Client: The target is Ribonuclease VapC: MYLLDTNILSEFQRSRPHEGVLSWVESVDPFKLNISVLTVLEIEVGILRLSRRDEVQAMRLRNWLDEAVLDGFEGRTLPITLEISRRAAQTHVPNPKPAIDALLGATASVHGLTVVTRNVKDFAELGVPVFNPWRAPER

The starting minibinder is: GDDDDAEERRELYIELINFGLFNFRLELRDPDADAFIRRRARRYARRDGLPESEADEIVSLLRERYPRSASMQEARDVVLAEVVERLN

Predicted starting complex, target first:
Amino acid sequence: MYLLDTNILSEFQRSRPHEGVLSWVESVDPFKLNISVLTVLEIEVGILRLSRRDEVQAMRLRNWLDEAVLDGFEGRTLPITLEISRRAAQTHVPNPKPAIDALLGATASVHGLTVVTRNVKDFAELGVPVFNPWRAPER
Amino acid sequence: GDDDDAEERRELYIELINFGLFNFRLELRDPDADAFIRRRARRYARRDGLPESEADEIVSLLRERYPRSASMQEARDVVLAEVVERLN
Repeated sequence: MYLLDTNILSEFQRSRPHEGVLSWVESVDPFKLNISVLTVLEIEVGILRLSRRDEVQAMRLRNWLDEAVLDGFEGRTLPITLEISRRAAQTHVPNPKPAIDALLGATASVHGLTVVTRNVKDFAELGVPVFNPWRAPER
Repeated sequence: GDDDDAEERRELYIELINFGLFNFRLELRDPDADAFIRRRARRYARRDGLPESEADEIVSLLRERYPRSASMQEARDVVLAEVVERLN
């Protein structure tokens, strides 16, 4: 079971997605893929920022969020719960972590998921399994 | 500009192909899912201004090519090449 970071989803909107990411996603049962509501937050913020300089592209990202992401992950978009919040706080002391990363890591910990991300270092020291399909062996 | 319209249309094709491969991998192999896939593809394409007839052709090519392809990347490349040839 997997928790996808934002950069996995962003790869699928690209004209030329990375071959390793495509191959890995194909190898996984779609029902084993989850996202967090925080991933939706990050994408929404990106859309709103882009709309200030390129409304056409911002509308394309909004269509992608609404039709590809939200619809495709219905029932597999995980909320931030009290247990997740309390778990995330434990990783913030003594050394603060970015709040979104701590909450994603805690979501993965509570649900027994592997975090799938390009940025393995962002989840270092959060005590959860991490996988990077950009550098995965072909096997 | 206007000479960017072909590149924008190609980007819309790629986006719809990626949408289908990401969201419908199981359904592309299921003959009973055709109406479901087409309804979703048409809705996705309409918001970007891609004609529904082109969305339907992309779905038809995905359903033909993806089950016979060695990978998502092969299916994507083959379907894109055929769509560009037929619609441009």

Consultant: Every structure and outcome here is a computed prediction, with no laboratory measurement behind it.

Client: The first round is p.Arg47Lys. In the binder's second helix, Arg47 rests against target Asn63 and Glu67 and forms salt bridges with Asp66 and Glu67. Does the binder attach better afterwards?

Consultant: Yes, it is predicted to attach better, and it becomes the baseline, the design that further mutations build on. Lys47 keeps those contacts except the bridge to Asp66. Elsewhere some contacts fade, while binder Leu12 reaches target Arg60, binder Tyr44 meets target Trp64, and binder Asn23 hydrogen bonds to the target's Ala68 backbone. The gain may come from this wider resettling.

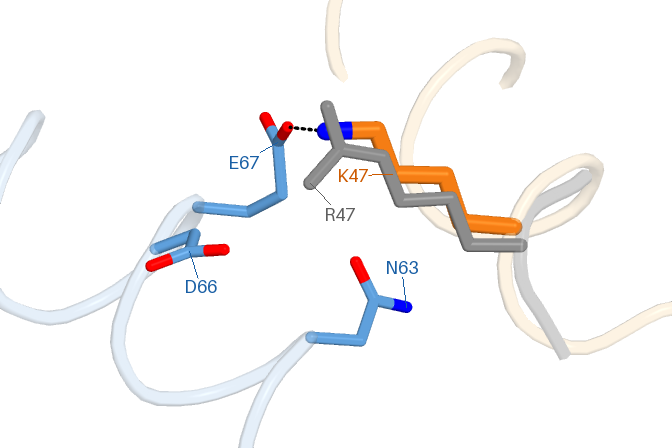
Close-up of p.Arg47Lys, with the old side chain gray, the new one orange, and target Asn63, Asp66 and Glu67 blue. Throughout, dashed lines are the polar contacts of just the one model drawn; the text goes by what most predictions agree on, which may be fewer bonds.

Client: Binder Arg43, a turn away, lies against target Glu67 and pairs with its charge. Does p.Arg43Ala make a stronger or a weaker binder?

Consultant: A weaker one, by prediction, so Arg43 stays. Alanine makes no lasting target contact, and the salt bridge from binder Glu11 to target Arg60 also disappears. This acidic patch probably favors a long, positive side chain.

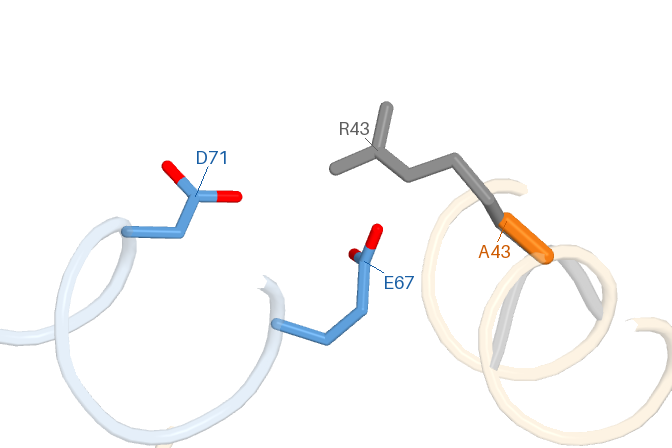
Close-up of p.Arg43Ala with target Glu67 and Asp71.

Client: In a binder loop, Arg25 hydrogen bonds to the target backbone at Val25 and Val28 and leans on Val25, Glu26 and Pro30. Where does p.Arg25Leu stand against the baseline?

Consultant: Far behind in predicted binding, and it is dropped. No reliable bound arrangement emerges. Leucine offers a nonpolar surface, but its side chain cannot donate hydrogen bonds to backbone carbonyls, which may be the essential job here.

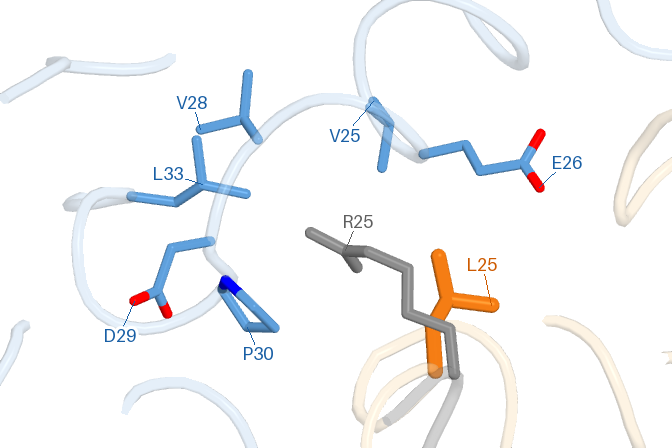
The p.Arg25Leu variant laid onto the earlier pose, near target Val25, Glu26, Val28 and Pro30.

Client: Glu7, in the binder's first helix, has no stable contact with the target. Is it correct that p.Glu7Arg outperforms the baseline?

Consultant: No, it is predicted to underperform badly, so Glu7 remains. The binder can no longer be placed with confidence. Reversing a charge could disturb its own helix, but the contacts do not explain the result.

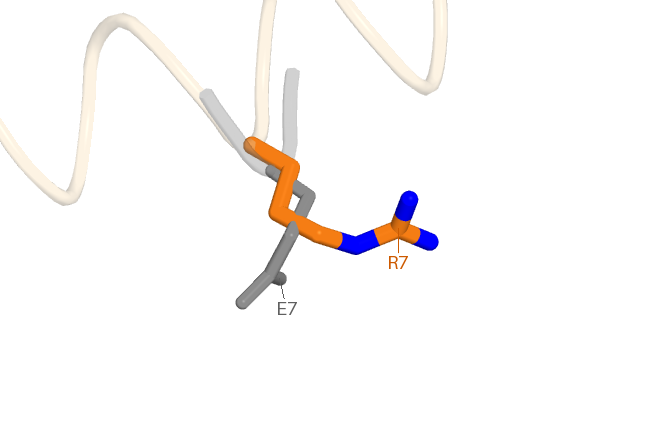
Close-up of p.Glu7Arg, with no target residue near enough to draw.

Client: Next, p.Arg25Lys comes with p.Tyr44Phe. Binder Arg25 holds the target backbone at Val25 and Val28, while binder Tyr44 sits against target Trp64 and Glu67 and bonds through its backbone to Asn63. Is the pair positive, negative or null for affinity?

Consultant: Strongly negative, the prediction says, and neither is kept. The complex becomes uncertain. Lysine preserves charge without arginine's spread of hydrogen bond donors, and phenylalanine preserves the ring without the hydroxyl. Either loss could matter.

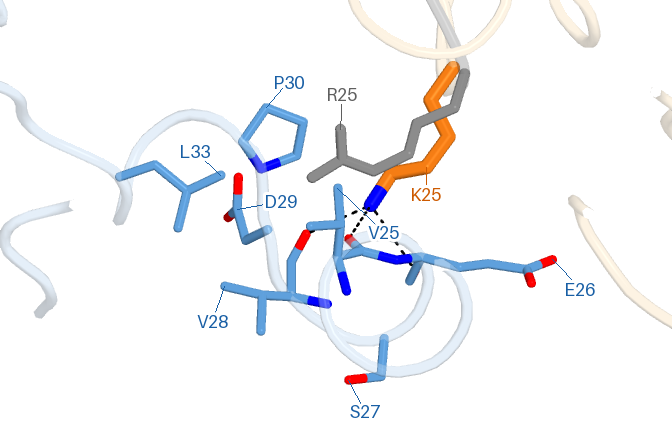
Close-up of p.Arg25Lys with target residues including Val25, Val28 and Pro30.

Client: Now p.Arg40Lys comes with p.Lys47Arg. Binder Arg40 bonds to the target's Glu67 backbone and bridges to Asp71; binder Lys47 contacts target Asn63 and Glu67. Does this version attach better?

Consultant: No, it is expected to attach far less well, and the baseline holds. No convincing placement is found. Since position 47 merely returns to its starting residue, suspicion falls mainly on Lys40, which may be unable to span the target's backbone and carboxylate as arginine does.

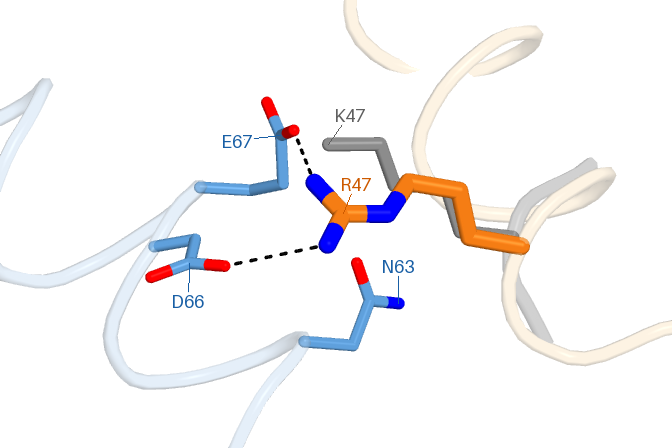
Close-up of p.Lys47Arg with target Asn63, Asp66 and Glu67.

Client: Asp48, also in the binder's second helix, hydrogen bonds to target Asn63. Which describes p.Asp48Val, stronger or weaker?

Consultant: Much weaker, as modelled, so it is set aside. Valine only grazes Asn63. That target residue gains a bond to the binder backbone at Lys47 but loses the one at Tyr44. A polar partner for its amide seems to help position this helix.

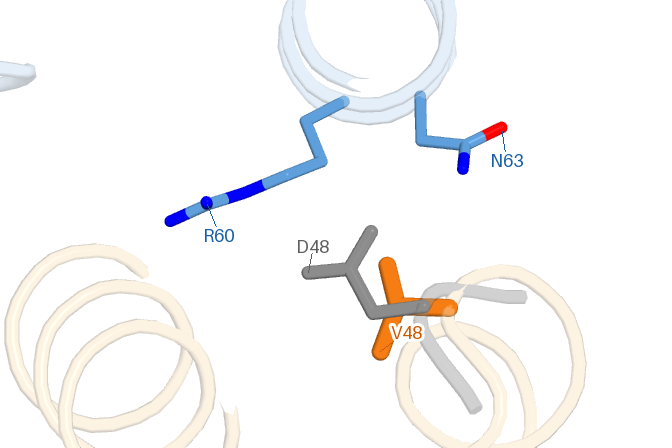
Close-up of p.Asp48Val with target Arg60 and Asn63.

Client: Tyr66, in the binder's third helix, lies against target Glu26 and hydrogen bonds to it. Where does p.Tyr66Arg stand?

Consultant: Far behind the baseline in computed binding, so tyrosine stays. The variant has no dependable docked position. Arginine beside glutamate sounds attractive, but the rigid ring may supply a fit, against the target or within the binder, that charge cannot replace.

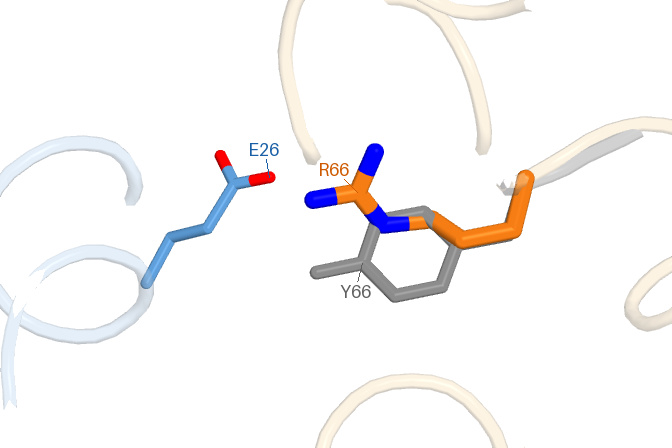
The p.Tyr66Arg variant laid onto the earlier pose, beside target Glu26.

Client: Binder Ser71, in a loop, just brushes target Glu26. Arg76, in the binder's fourth helix, bonds to the target's Ser15 backbone and rests on Pro17, close to the like charge of Arg16. Does p.Ser71Glu with p.Arg76Ile outperform the baseline?

Consultant: No, the pair is predicted to underperform by a wide margin and is discarded. How it would sit is unclear. Glutamate might repel target Glu26, while isoleucine removes a possible repulsion but cannot make arginine's hydrogen bond. Their effects cannot be separated.

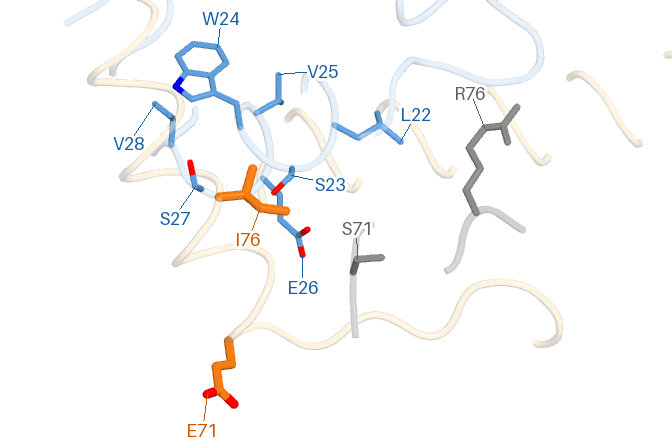
The p.Ser71Glu and p.Arg76Ile variant laid onto the earlier pose, with target Leu22 through Val28.

Client: Binder loop residue Arg29 makes no persistent target contact. How do you rate p.Arg29Lys for affinity?

Consultant: Most likely very negative, going by the prediction, and it is not adopted. Even this conservative swap leaves the binding geometry unresolved, and the contacts offer no explanation.

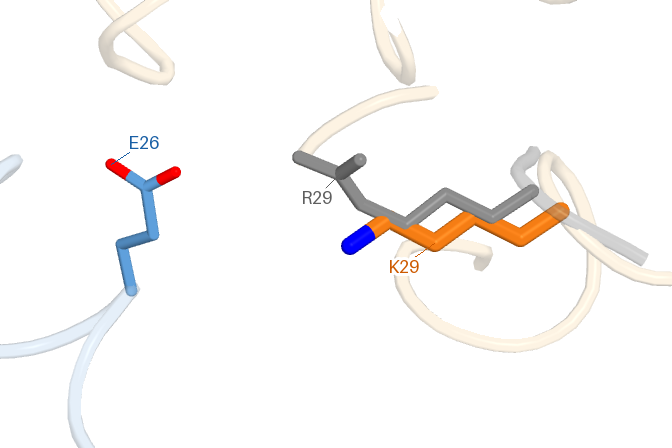
Close-up of p.Arg29Lys with target Glu26.

Client: Glu15, in the binder's first helix, forms a salt bridge with target Arg60. Does the binder attach better after p.Glu15Asp?

Consultant: Yes, it is predicted to, and Asp15 joins Lys47 in the baseline. The bridge survives on a side chain one carbon shorter. Binder Tyr44 regains packing against target Asn63, while binder Arg25 eases off target Val25. The shorter acid may hold the same charge pair with less flexibility to give up.

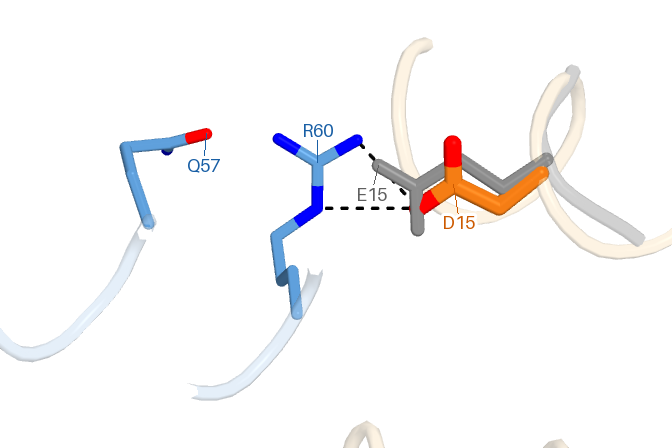
Close-up of p.Glu15Asp with target Gln57 and Arg60.

Client: Binder Arg25 now rests on target Pro30, and binder Arg40 bridges to target Glu67 and Asp71 while bonding to the Glu67 backbone. Is p.Arg25Glu with p.Arg40Pro stronger or weaker?

Consultant: Far weaker in the prediction, so both arginines stay. No trustworthy complex results. Glutamate brings negative charge toward the target's carbonyls and Glu26, while proline cannot form salt bridges and may distort the second helix. Either could be responsible.

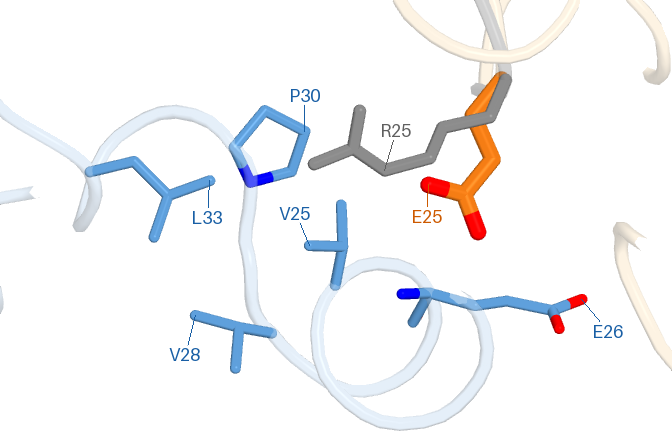
Close-up of p.Arg25Glu, with the variant laid onto the earlier pose near target Val25, Glu26 and Pro30.

Client: Phe22, in the binder's first helix, nestles among target Leu9, Phe12, Val25 and Phe73. Where does p.Phe22Ser stand?

Consultant: Far behind in modelled binding, and the baseline is unchanged. The binder finds no well-defined seat. Small, polar serine would presumably leave this hydrophobic pocket unfilled.

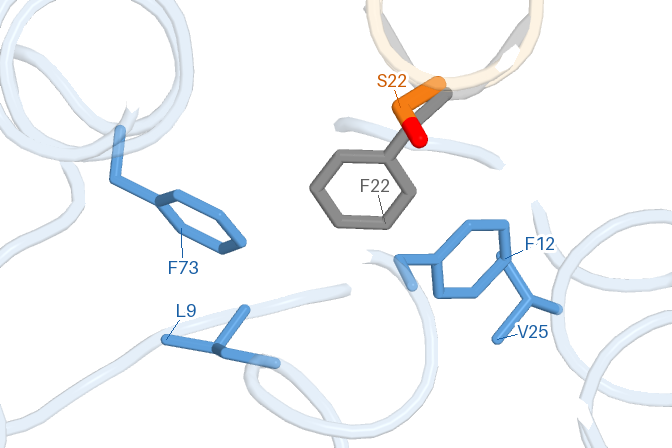
The p.Phe22Ser variant laid onto the earlier pose, among target Leu9, Phe12, Val25 and Phe73.

Client: Its binder neighbor Asn23 touches target Ala68 and bonds to that residue's backbone. Is it correct that p.Asn23Lys outperforms the baseline?

Consultant: No, predicted performance is on par, and Asn23 is retained. Lysine bonds to the target's Glu67 backbone and bridges to Asp71. Meanwhile binder Arg40 loses its links to Glu67, and binder Phe22 loses touch with target Leu9, so gains and losses plausibly cancel.

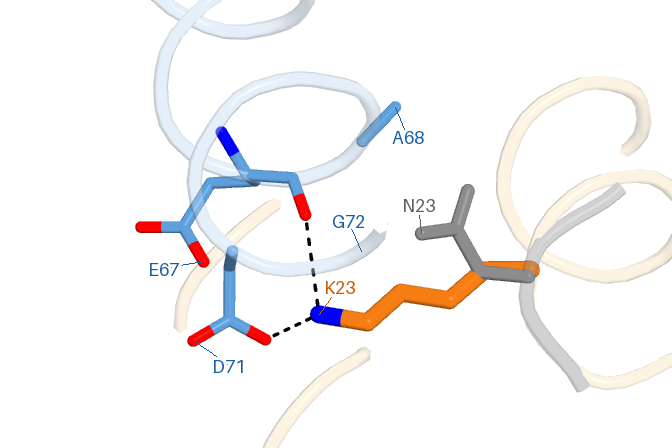
Close-up of p.Asn23Lys with target Glu67, Ala68, Asp71 and Gly72.

Client: Asn18, in the binder's first helix, lies against target Phe12 and bonds to its backbone. Gln73, in the binder's fourth helix, contacts target Glu19 and Leu22. How do you rate p.Asn18Gly with p.Gln73Leu?

Consultant: Strongly positive for predicted affinity, and both enter the baseline. Gly18 only skims target Phe12 and Gln13, while Leu73 keeps glutamine's contacts and adds target Pro17. Binder Leu21 now meets target Phe12, binder Ile14 shifts from target Ser15 to Gln13, and binder Glu11 settles against target Arg60. Glycine may let the helix sit closer, and leucine may suit the nonpolar Pro17 and Leu22, but neither mutation can be credited alone.

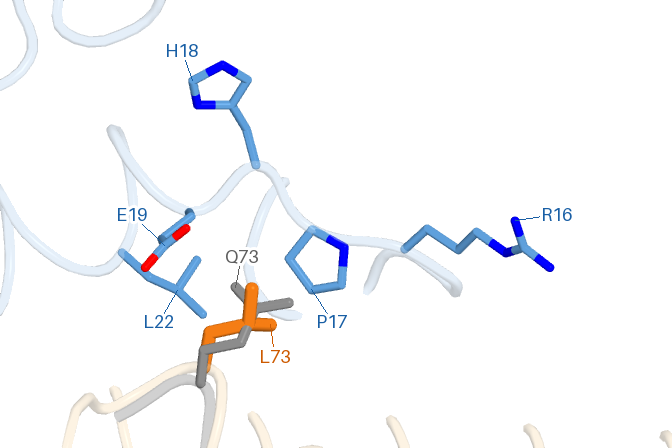
Close-up of p.Gln73Leu with target residues including Pro17, Glu19 and Leu22.

Client: Ile37, in the binder's second helix, has no regular contact with the target. Does p.Ile37Val improve attachment?

Consultant: No, modelled attachment is about as before, so Ile37 stays. Valine does not engage the target either, and the helix apparently tolerates a slightly smaller branched side chain.

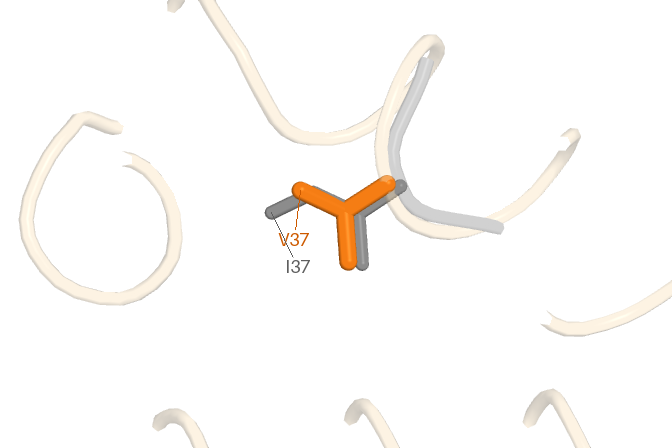
Close-up of p.Ile37Val, with no target residue near enough to draw.

Client: In this baseline, binder Arg25 bonds to the target's Val25 backbone and leans on Pro30. Is p.Arg25Phe stronger or weaker?

Consultant: Much weaker, as computed, and it is rejected. Its placement on the target is uncertain. Leucine also fares badly here, as do lysine and glutamate in paired mutations, suggesting that the site needs arginine's particular reach and hydrogen bond donors.

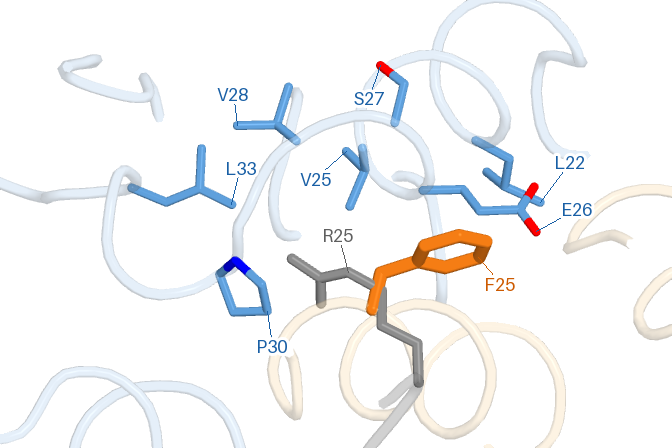
The p.Arg25Phe variant laid onto the earlier pose, near target Val25, Val28 and Pro30.

Client: Which design is best overall?

Consultant: The one carrying p.Glu15Asp, p.Asn18Gly, p.Arg47Lys and p.Gln73Leu, which is predicted to bind far better than the start, with a confidently modelled interface: GDDDDAEERRELYIDLIGFGLFNFRLELRDPDADAFIRRRARRYARKDGLPESEADEIVSLLRERYPRSASMLEARDVVLAEVVERLN

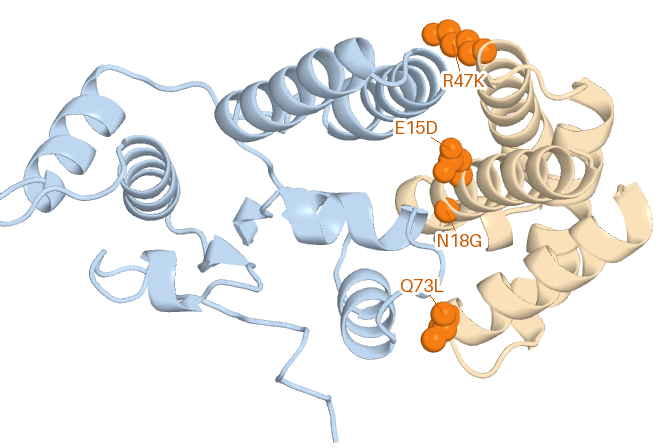
The whole final complex, with the target pale blue, the binder pale orange and the side chains that differ from the start as orange spheres.

Client: What does this target want from a binder?

Consultant: The predictions favor a hydrophobic center, with a large nonpolar side chain like binder Phe22 among target Leu9, Phe12, Val25 and Phe73. Nearby, they favor tiny Gly18 together with nonpolar Leu73 on the binder.

Around that center, they favor specific polar partners. Binder Arg25 serves the target backbone at Val25. Binder Arg40, Arg43 and Lys47 bring positive charge to target Glu67 and Asp71, and a short acid at binder position 15 pairs with target Arg60. Binder Asp48 and Tyr66 hydrogen bond to target Asn63 and Glu26, respectively.

They disfavor putting a small polar residue in the pocket, stripping away those polar partners, or treating lysine and arginine as interchangeable. Binder positions 23 and 37 tolerate the swaps tried, but binder Glu7 and Arg29 warn that a residue without a lasting target contact is not necessarily free to change.